Student: One arginine stands out in the site on this target, the minimal CRISPR polymerase domain-containing protein from Streptosporangiaceae. It sits in a loop, long and positively charged, near a surface rich in nonpolar side chains. Here are the two starting sequences.
Target: MAQLSHSAQVIYAYFDGDDVGPQLELRLLDNEIEEARTYSLSVSKALNRVREMLEAAGVSDVIACGGDDLIVSWPRGSISLKTINEIAADFHRLSGRTMSVGIGRSPREAAENLHRAKLMGKNQVVLPVEAAE
Starting binder: MSDFDEEYFRELIEKLASLLENGGEADYIVIPFPDGGGFSDEQFEELDEYAEELFELAERRRR
That arginine is Arg76. What would a small binder need in order to suit it and its neighbors?

Tutor: Let's take the replacements a step at a time, comparing each with the incumbent, the best design so far. Every structure and every verdict here comes from computation, not from a binding measurement. The starting binder has no dependable modelled pose, so its contacts can't yet be read.

Student: The first step is Glu56Asp, in the binder's second helix. The acid stays but gets shorter, and the old residue has no reliable contact to report. What happens?

Tutor: Predicted affinity is essentially unchanged, and the starting binder remains the incumbent. Asp56 has no dependable pose either. The charge is the same, which may be why so little shifts.

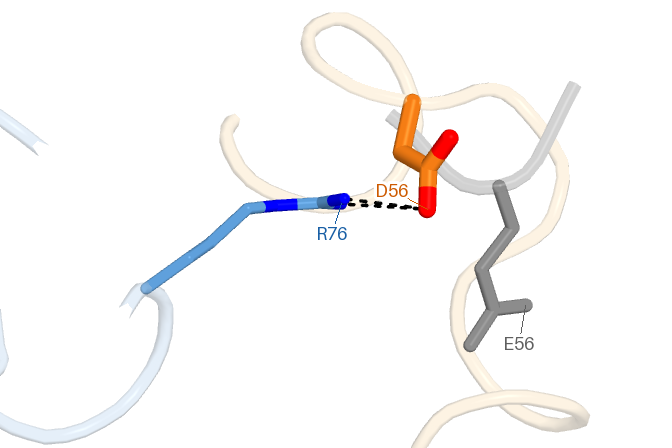
Close-up of Glu56Asp, with the old side chain gray, the new one orange and the target's Arg76 blue. Here and below, any dashes link polar atoms that lie close in one sampled model; the text goes by what most predictions agree on, which may be fewer bonds.

Student: Next is Arg63Gln, in the loop at the binder's very end. It removes a positive charge, again with no settled contact beforehand. Does that matter?

Tutor: The modelled interaction stays about where it was, so the incumbent stands. Gln63 gains no reliable contact, and without a pose there is nothing to explain.

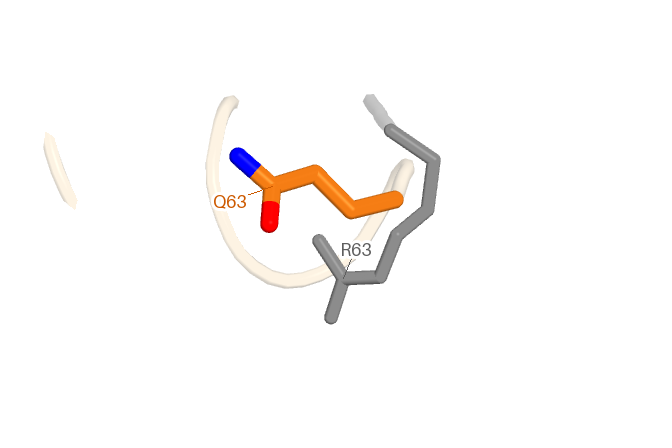
Close-up of Arg63Gln, with no target residue near enough to be drawn.

Student: Now Asp48Val, in the second helix: a charged side chain gives way to a nonpolar one. The old aspartate has no trustworthy contact. How does it fare?

Tutor: This replacement is computed to be strongly favorable, and Val48 joins the incumbent. A confident pose appears, with Val48 against the target's Leu81. Two nonpolar side chains suit each other, though that one contact hardly accounts for so large a change.

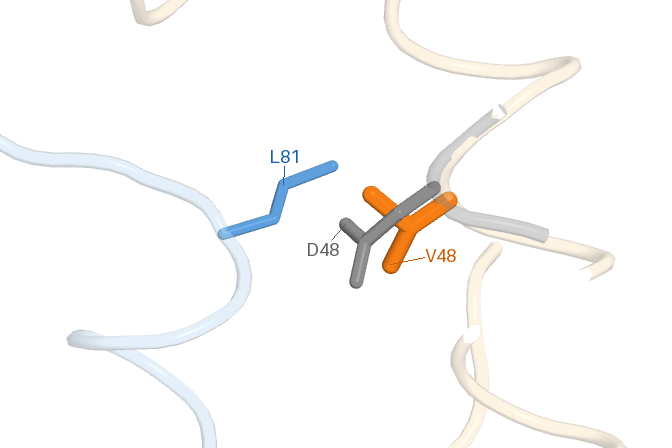
Close-up of Asp48Val, the old binder laid onto the new pose, with the target's Leu81.

Student: The following step makes four replacements. In the binder's strand, Val30Ser starts from a residue lying against the target's Met120, Gln124 and Val126, and Pro32Asn from one grazing Asn123 and Gln124. In the second helix, Val48Asp starts from the contact with Leu81, and Ala51Ile from a slight touch on Leu81. What does the set do?

Tutor: Together they are expected to enhance affinity, plainly, and all four carry forward. Ser30 now hydrogen-bonds to Gln124, and Asn32 grazes Lys122 as well as its old neighbors. Asp48 stays beside Leu81 and hydrogen-bonds to its backbone, while Ile51 rests against Leu127. Elsewhere, the binder's Asp27 forms a salt bridge with the target's Arg116. Better-matched polarity may help, but the set can't be split into single contributions.

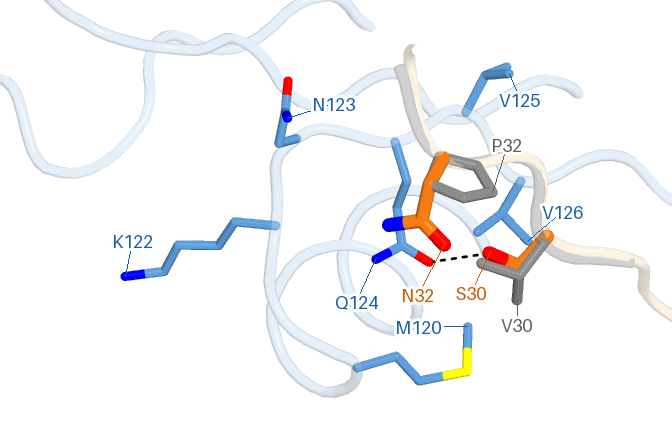
Close-up of Val30Ser and Pro32Asn, with the target's Met120, Lys122, Asn123, Gln124, Val125 and Val126.

Student: Another group: Ala26Leu in a loop, Tyr28Asn and Ile29Phe in the strand, and Arg63Trp at the end. Ala26 lightly touches the target's Val129, Glu130 and Ala131. Tyr28 lies against Arg116, Met120 and Val126. Ile29 lies against Leu127 and Val129 and pairs with Leu127 backbone to backbone. Arg63 touches nothing steadily. What is the verdict?

Tutor: The group is predicted to bind much more weakly, so none of it is kept. Asn28 no longer reaches Met120, Leu26 has no steady contact, and Phe29 keeps its old ones. The salt bridge from Asp27 to Arg116 also disappears. Losing an aromatic ring at position 28 may contribute, but the four changes are not separated.

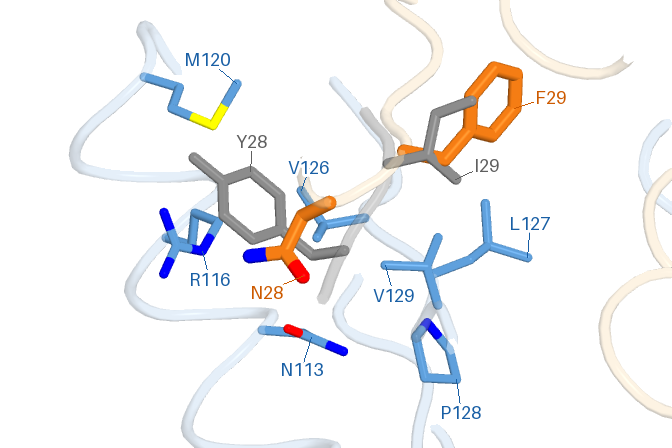
Close-up of Tyr28Asn and Ile29Phe, with the target's Asn113, Arg116, Met120, Val126, Leu127, Pro128 and Val129.

Student: A single replacement next: Phe33Thr, in the loop after the strand. Phe33 sits among the target's Ile84, Asn85, Ala88, Val101, Asn123, Gln124 and Val125, with a backbone pairing to Asn123. Can threonine stand in?

Tutor: The modelled interaction gets plainly weaker, and Phe33 stays. Thr33 contacts only Asn85, with a hydrogen bond to it. The likely reason is size: threonine is too small to replace the ring's broad nonpolar contact.

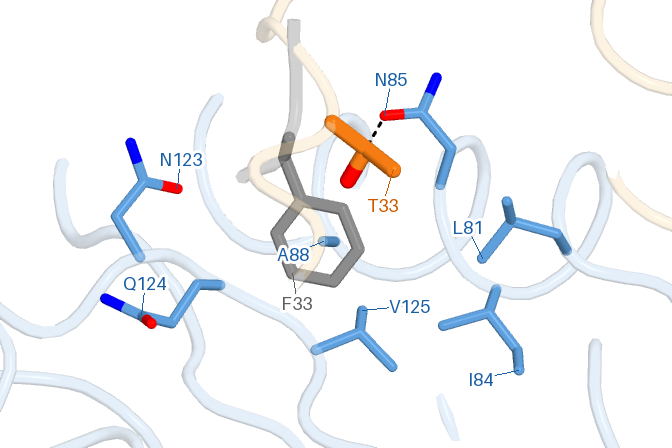
Close-up of Phe33Thr, with the target's Leu81, Ile84, Asn85, Ala88, Asn123, Gln124 and Val125.

Student: This step combines Glu25Lys in a loop, Ile29Val in the strand and Gly36Ala in a loop. Glu25 grazes the target's Ala131, Ile29 touches Leu127 and Val129, and Gly36 has no steady contact. Where does it lead?

Tutor: The trio is computed to be favorable, by a plain margin, and joins the incumbent. Yet the contacts at the changed positions look the same: Lys25 still grazes Ala131, and Val29 keeps both neighbors and its backbone pairing. Away from them, the binder's Leu54 gains contact with Val129 while Leu19 loses it. The contacts don't explain the gain.

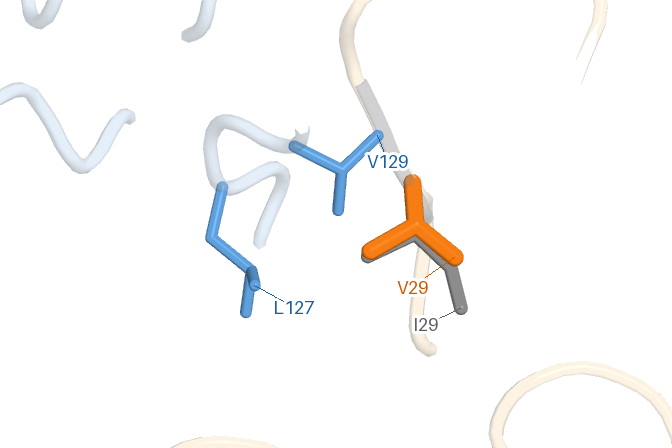
Close-up of Ile29Val, with the target's Leu127 and Val129.

Student: Now Asp27Pro and Pro34Glu, both in loops, with Glu56Asp in the second helix. Asp27 has its salt bridge to Arg116 and a backbone pairing with Val129. Pro34 lies against Asn85, and Glu56 now forms a salt bridge with Arg76. What comes of it?

Tutor: This combination is expected to reduce affinity, and the incumbent is unchanged. Pro27 keeps the backbone pairing but has no charge to offer Arg116. Glu34 merely brushes Asn123, while Asp56 still pairs with Arg76. The lost charge pairing could matter, but so could the change at position 34.

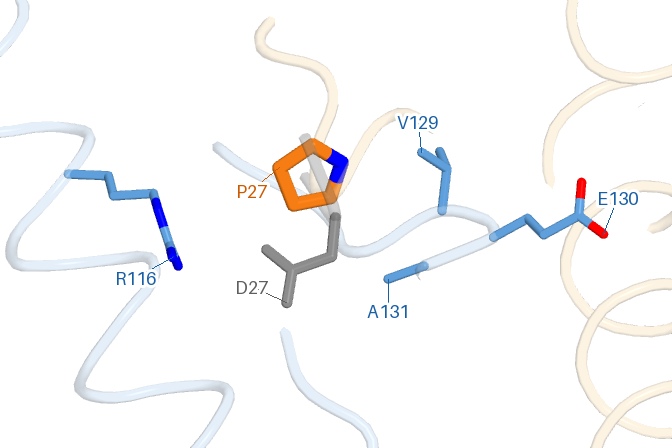
Close-up of Asp27Pro, with the target's Arg116, Val129, Glu130 and Ala131.

Student: Asp27Pro and Glu56Asp return, this time with Met1Gln at the start of the chain and Phe55Trp in the second helix. Met1 has no steady contact. Phe55 lies against the target's Ile11, Arg76, Arg105 and Pro128. Asp27 and Glu56 have the same partners as before. Does the new company change the result?

Tutor: It does: the foursome is predicted to bind more tightly, by a plain margin, and all four are carried forward. Trp55 now reaches Ile103 and Leu127 too, and hydrogen-bonds to the backbone of Pro128, though it leaves Arg105. Pro27 again gives up the salt bridge, so that loss need not be decisive. A larger aromatic side chain plausibly helps here, but no single replacement is isolated.

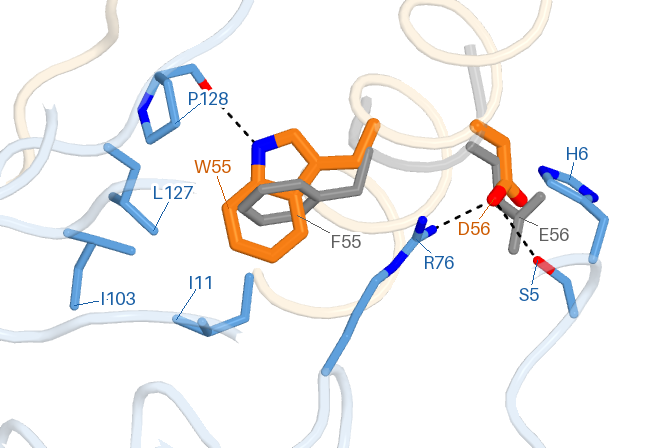
Close-up of Phe55Trp and Glu56Asp, with the target's Ser5, His6, Ile11, Arg76, Ile103, Leu127 and Pro128.

Student: Pro34Glu comes back, with Glu21Ala in the first helix and Arg61Gln in the second. Pro34 lies against Asn85, and the other two touch nothing steadily. What now?

Tutor: The modelled interaction becomes plainly weaker, so the incumbent holds. Glu34 again only grazes Asn123, and Ala21 and Gln61 stay without contacts. Proline's nonpolar surface may suit this spot better than a charge, though the replacements were made together.

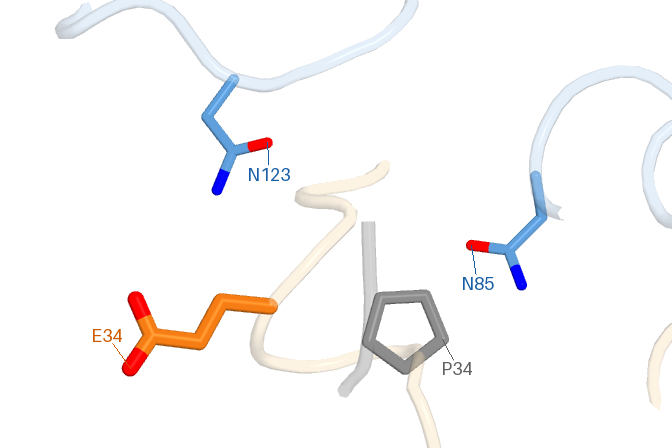
Close-up of Pro34Glu, with the target's Asn85 and Asn123.

Student: Next are Lys25Gly and Pro27Leu in the loop before the strand, with Phe44Trp and Leu47Ile in the second helix. Lys25 grazes the target's Glu130, and Pro27 has its backbone pairing with Val129. Phe44 lies against Leu81, Lys82 and Asn85, and Leu47 lightly touches Leu81. Is a larger ring useful at position 44?

Tutor: The set is computed to be unfavorable, and nothing carries over. Trp44 meets the same three residues as Phe44, and Ile47 still lightly touches Leu81. Leu27 keeps its pairing and leans on Glu130, to which Gly25 makes a backbone hydrogen bond. Ser30, though, loses its hydrogen bond to Gln124. No one change can be blamed.

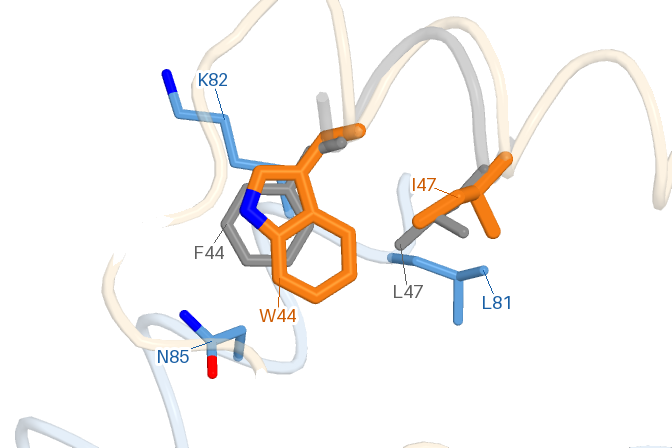
Close-up of Phe44Trp and Leu47Ile, with the target's Leu81, Lys82 and Asn85.

Student: Back to the loop with Phe33Ser alone. Phe33 still holds its broad nonpolar contact and its pairing with Asn123. What does serine do?

Tutor: It is predicted to bind far more weakly, and Phe33 remains. Ser33 keeps the pairing with Asn123 and adds a backbone hydrogen bond to Asn85, but the contacts with Ile84, Ala88, Val101 and Val125 vanish. Serine is probably too small and polar for this spot.

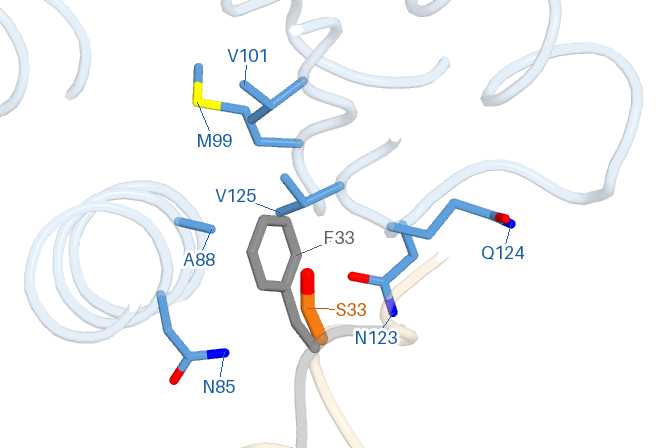
Close-up of Phe33Ser, with the target's Asn85, Ala88, Met99, Val101, Asn123, Gln124 and Val125.

Student: Phe33Gly follows, joined by Glu52Arg, Glu59Asp and Arg62Ile in the second helix. Phe33 has the contacts just described. Glu52 forms a salt bridge with Arg76, Glu59 hydrogen-bonds to Gln9, and Arg62 grazes Ala131 and Ala132. How does this one turn out?

Tutor: Affinity is expected to fall sharply, and the incumbent stays put. Gly33 retains only the backbone pairing with Asn123. Arg52 loses the salt bridge, Asp59 trades Gln9 for a salt bridge with Arg76, and Ile62 has no steady contact. A missing side chain at 33 and like charges at 52 and Arg76 are both plausible causes, but they can't be told apart.

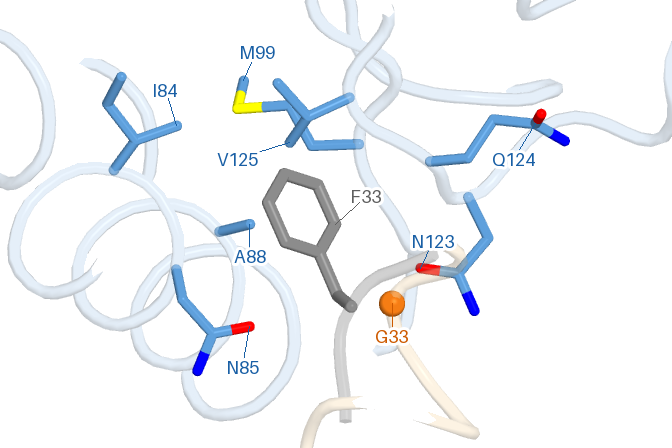
Close-up of Phe33Gly, with the target's Ile84, Asn85, Ala88, Met99, Asn123, Gln124 and Val125.

Student: Ile13Val, in the first helix, trims a residue with no steady target contact. Any effect?

Tutor: Hardly any: the modelled interaction is about as strong as before, and Ile13 stays. Val13 touches nothing steadily either, in keeping with a small change away from the interface.

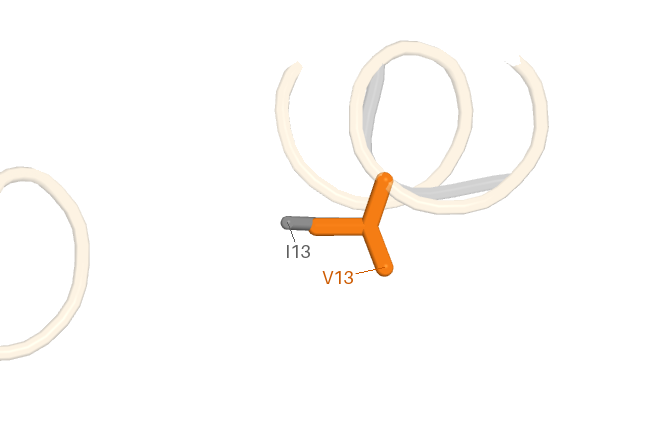
Close-up of Ile13Val, with no target residue near enough to be drawn.

Student: Then Lys25Ala, Pro27His and Trp55Thr. Lys25 grazes Glu130, Pro27 pairs with Val129, and Trp55 lies against Ile11, Arg76, Ile103, Leu127 and Pro128. What is the result?

Tutor: Together they are predicted to bind more weakly, by a plain margin, so all three are dropped. Thr55 contacts only Arg76, and Ala25 has no steady contact. His27 keeps its pairing and gains a hydrogen bond to Glu130. The small, nonaromatic threonine is a likely weakness, though not an isolated one.

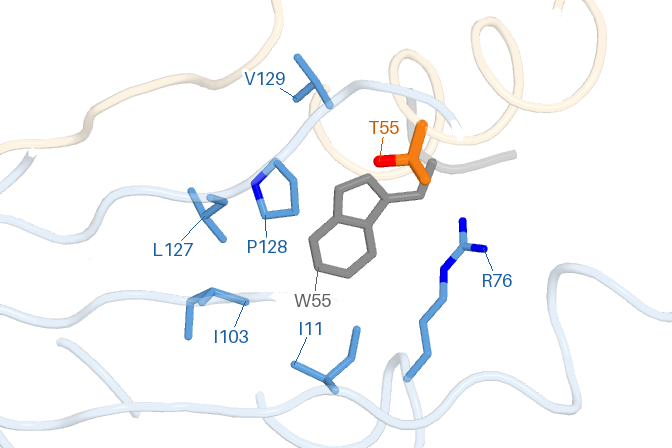
Close-up of Trp55Thr, with the target's Ile11, Arg76, Ile103, Leu127, Pro128 and Val129.

Student: One more group: Ser30Asn in the strand, Phe33Asn in the loop, and Leu47Ser and Asp48Gly in the second helix. Ser30 hydrogen-bonds to Gln124, and Phe33 has its broad contact. Leu47 grazes Leu81, and Asp48 hydrogen-bonds to the backbone of Leu81. What follows?

Tutor: The group is computed to be highly unfavorable, and the incumbent survives. No dependable pose remains, so no new contacts can be read. Losing the large nonpolar ring at 33 is a reasonable suspect, but the other three changes may share the blame.

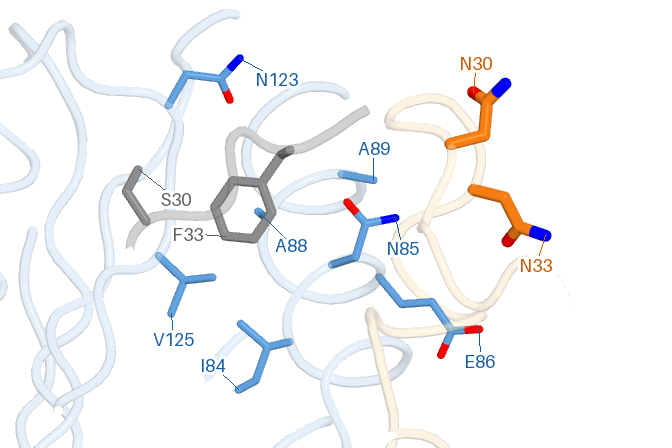
Close-up of Phe33Asn and Ser30Asn, the variant laid onto the earlier design's pose, with the target's Ile84, Asn85, Glu86, Ala88, Ala89, Asn123 and Val125.

Student: Which design is the overall best, then?

Tutor: It is the incumbent set by the step that brought in Met1Gln, Asp27Pro, Phe55Trp and Glu56Asp. It is predicted to bind far more tightly than the starting binder, with a confident modelled interface.
Best binder: QSDFDEEYFRELIEKLASLLENGGKAPYVSINFPDAGGFSDEQFEELDEYIEELWDLAERRRR

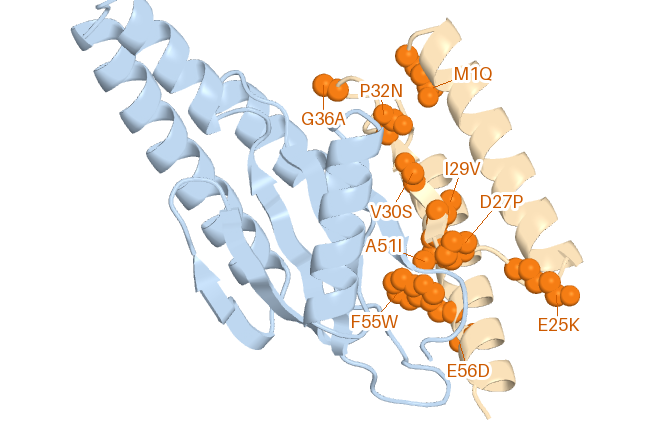
The whole final complex, target pale blue and binder pale orange, with the side chains that differ from the start as orange spheres.

Student: So what does this target want from a binder?

Tutor: Above all, the predictions favor phenylalanine at position 33, among Ile84, Ala88, Val101 and Val125. Threonine and serine each weaken the modelled interaction on their own, and glycine and asparagine appear only in groups that do worse. Avoid small or polar side chains there.

At 55, an aromatic residue looks best beside Ile11, Arg76 and Pro128. Tryptophan arrives with a gain and threonine with a loss, both in company. Near Arg76, acids at 52 and 56 fit the charge. Aspartate and glutamate both pair with it from 56, while arginine at 52 appears only in a much weaker group.

Along the strand, the predictions favor keeping Tyr28 against Arg116 and Met120, a branched nonpolar residue at 29 by Leu127 and Val129, and serine at 30 by Gln124. The evidence there comes from mixed groups. Pro34 seems preferable to glutamate, which sits in two weaker groups. Phe44 serves well against Leu81 and Lys82, with no sign that tryptophan improves on it.

Position 48 is subtler: valine accompanies the first confident pose, yet aspartate belongs to the best design, so neither polarity is a strict rule. Position 27 is also open, since proline appears in both a weaker and a stronger group. Whether any of these designs really binds remains unknown.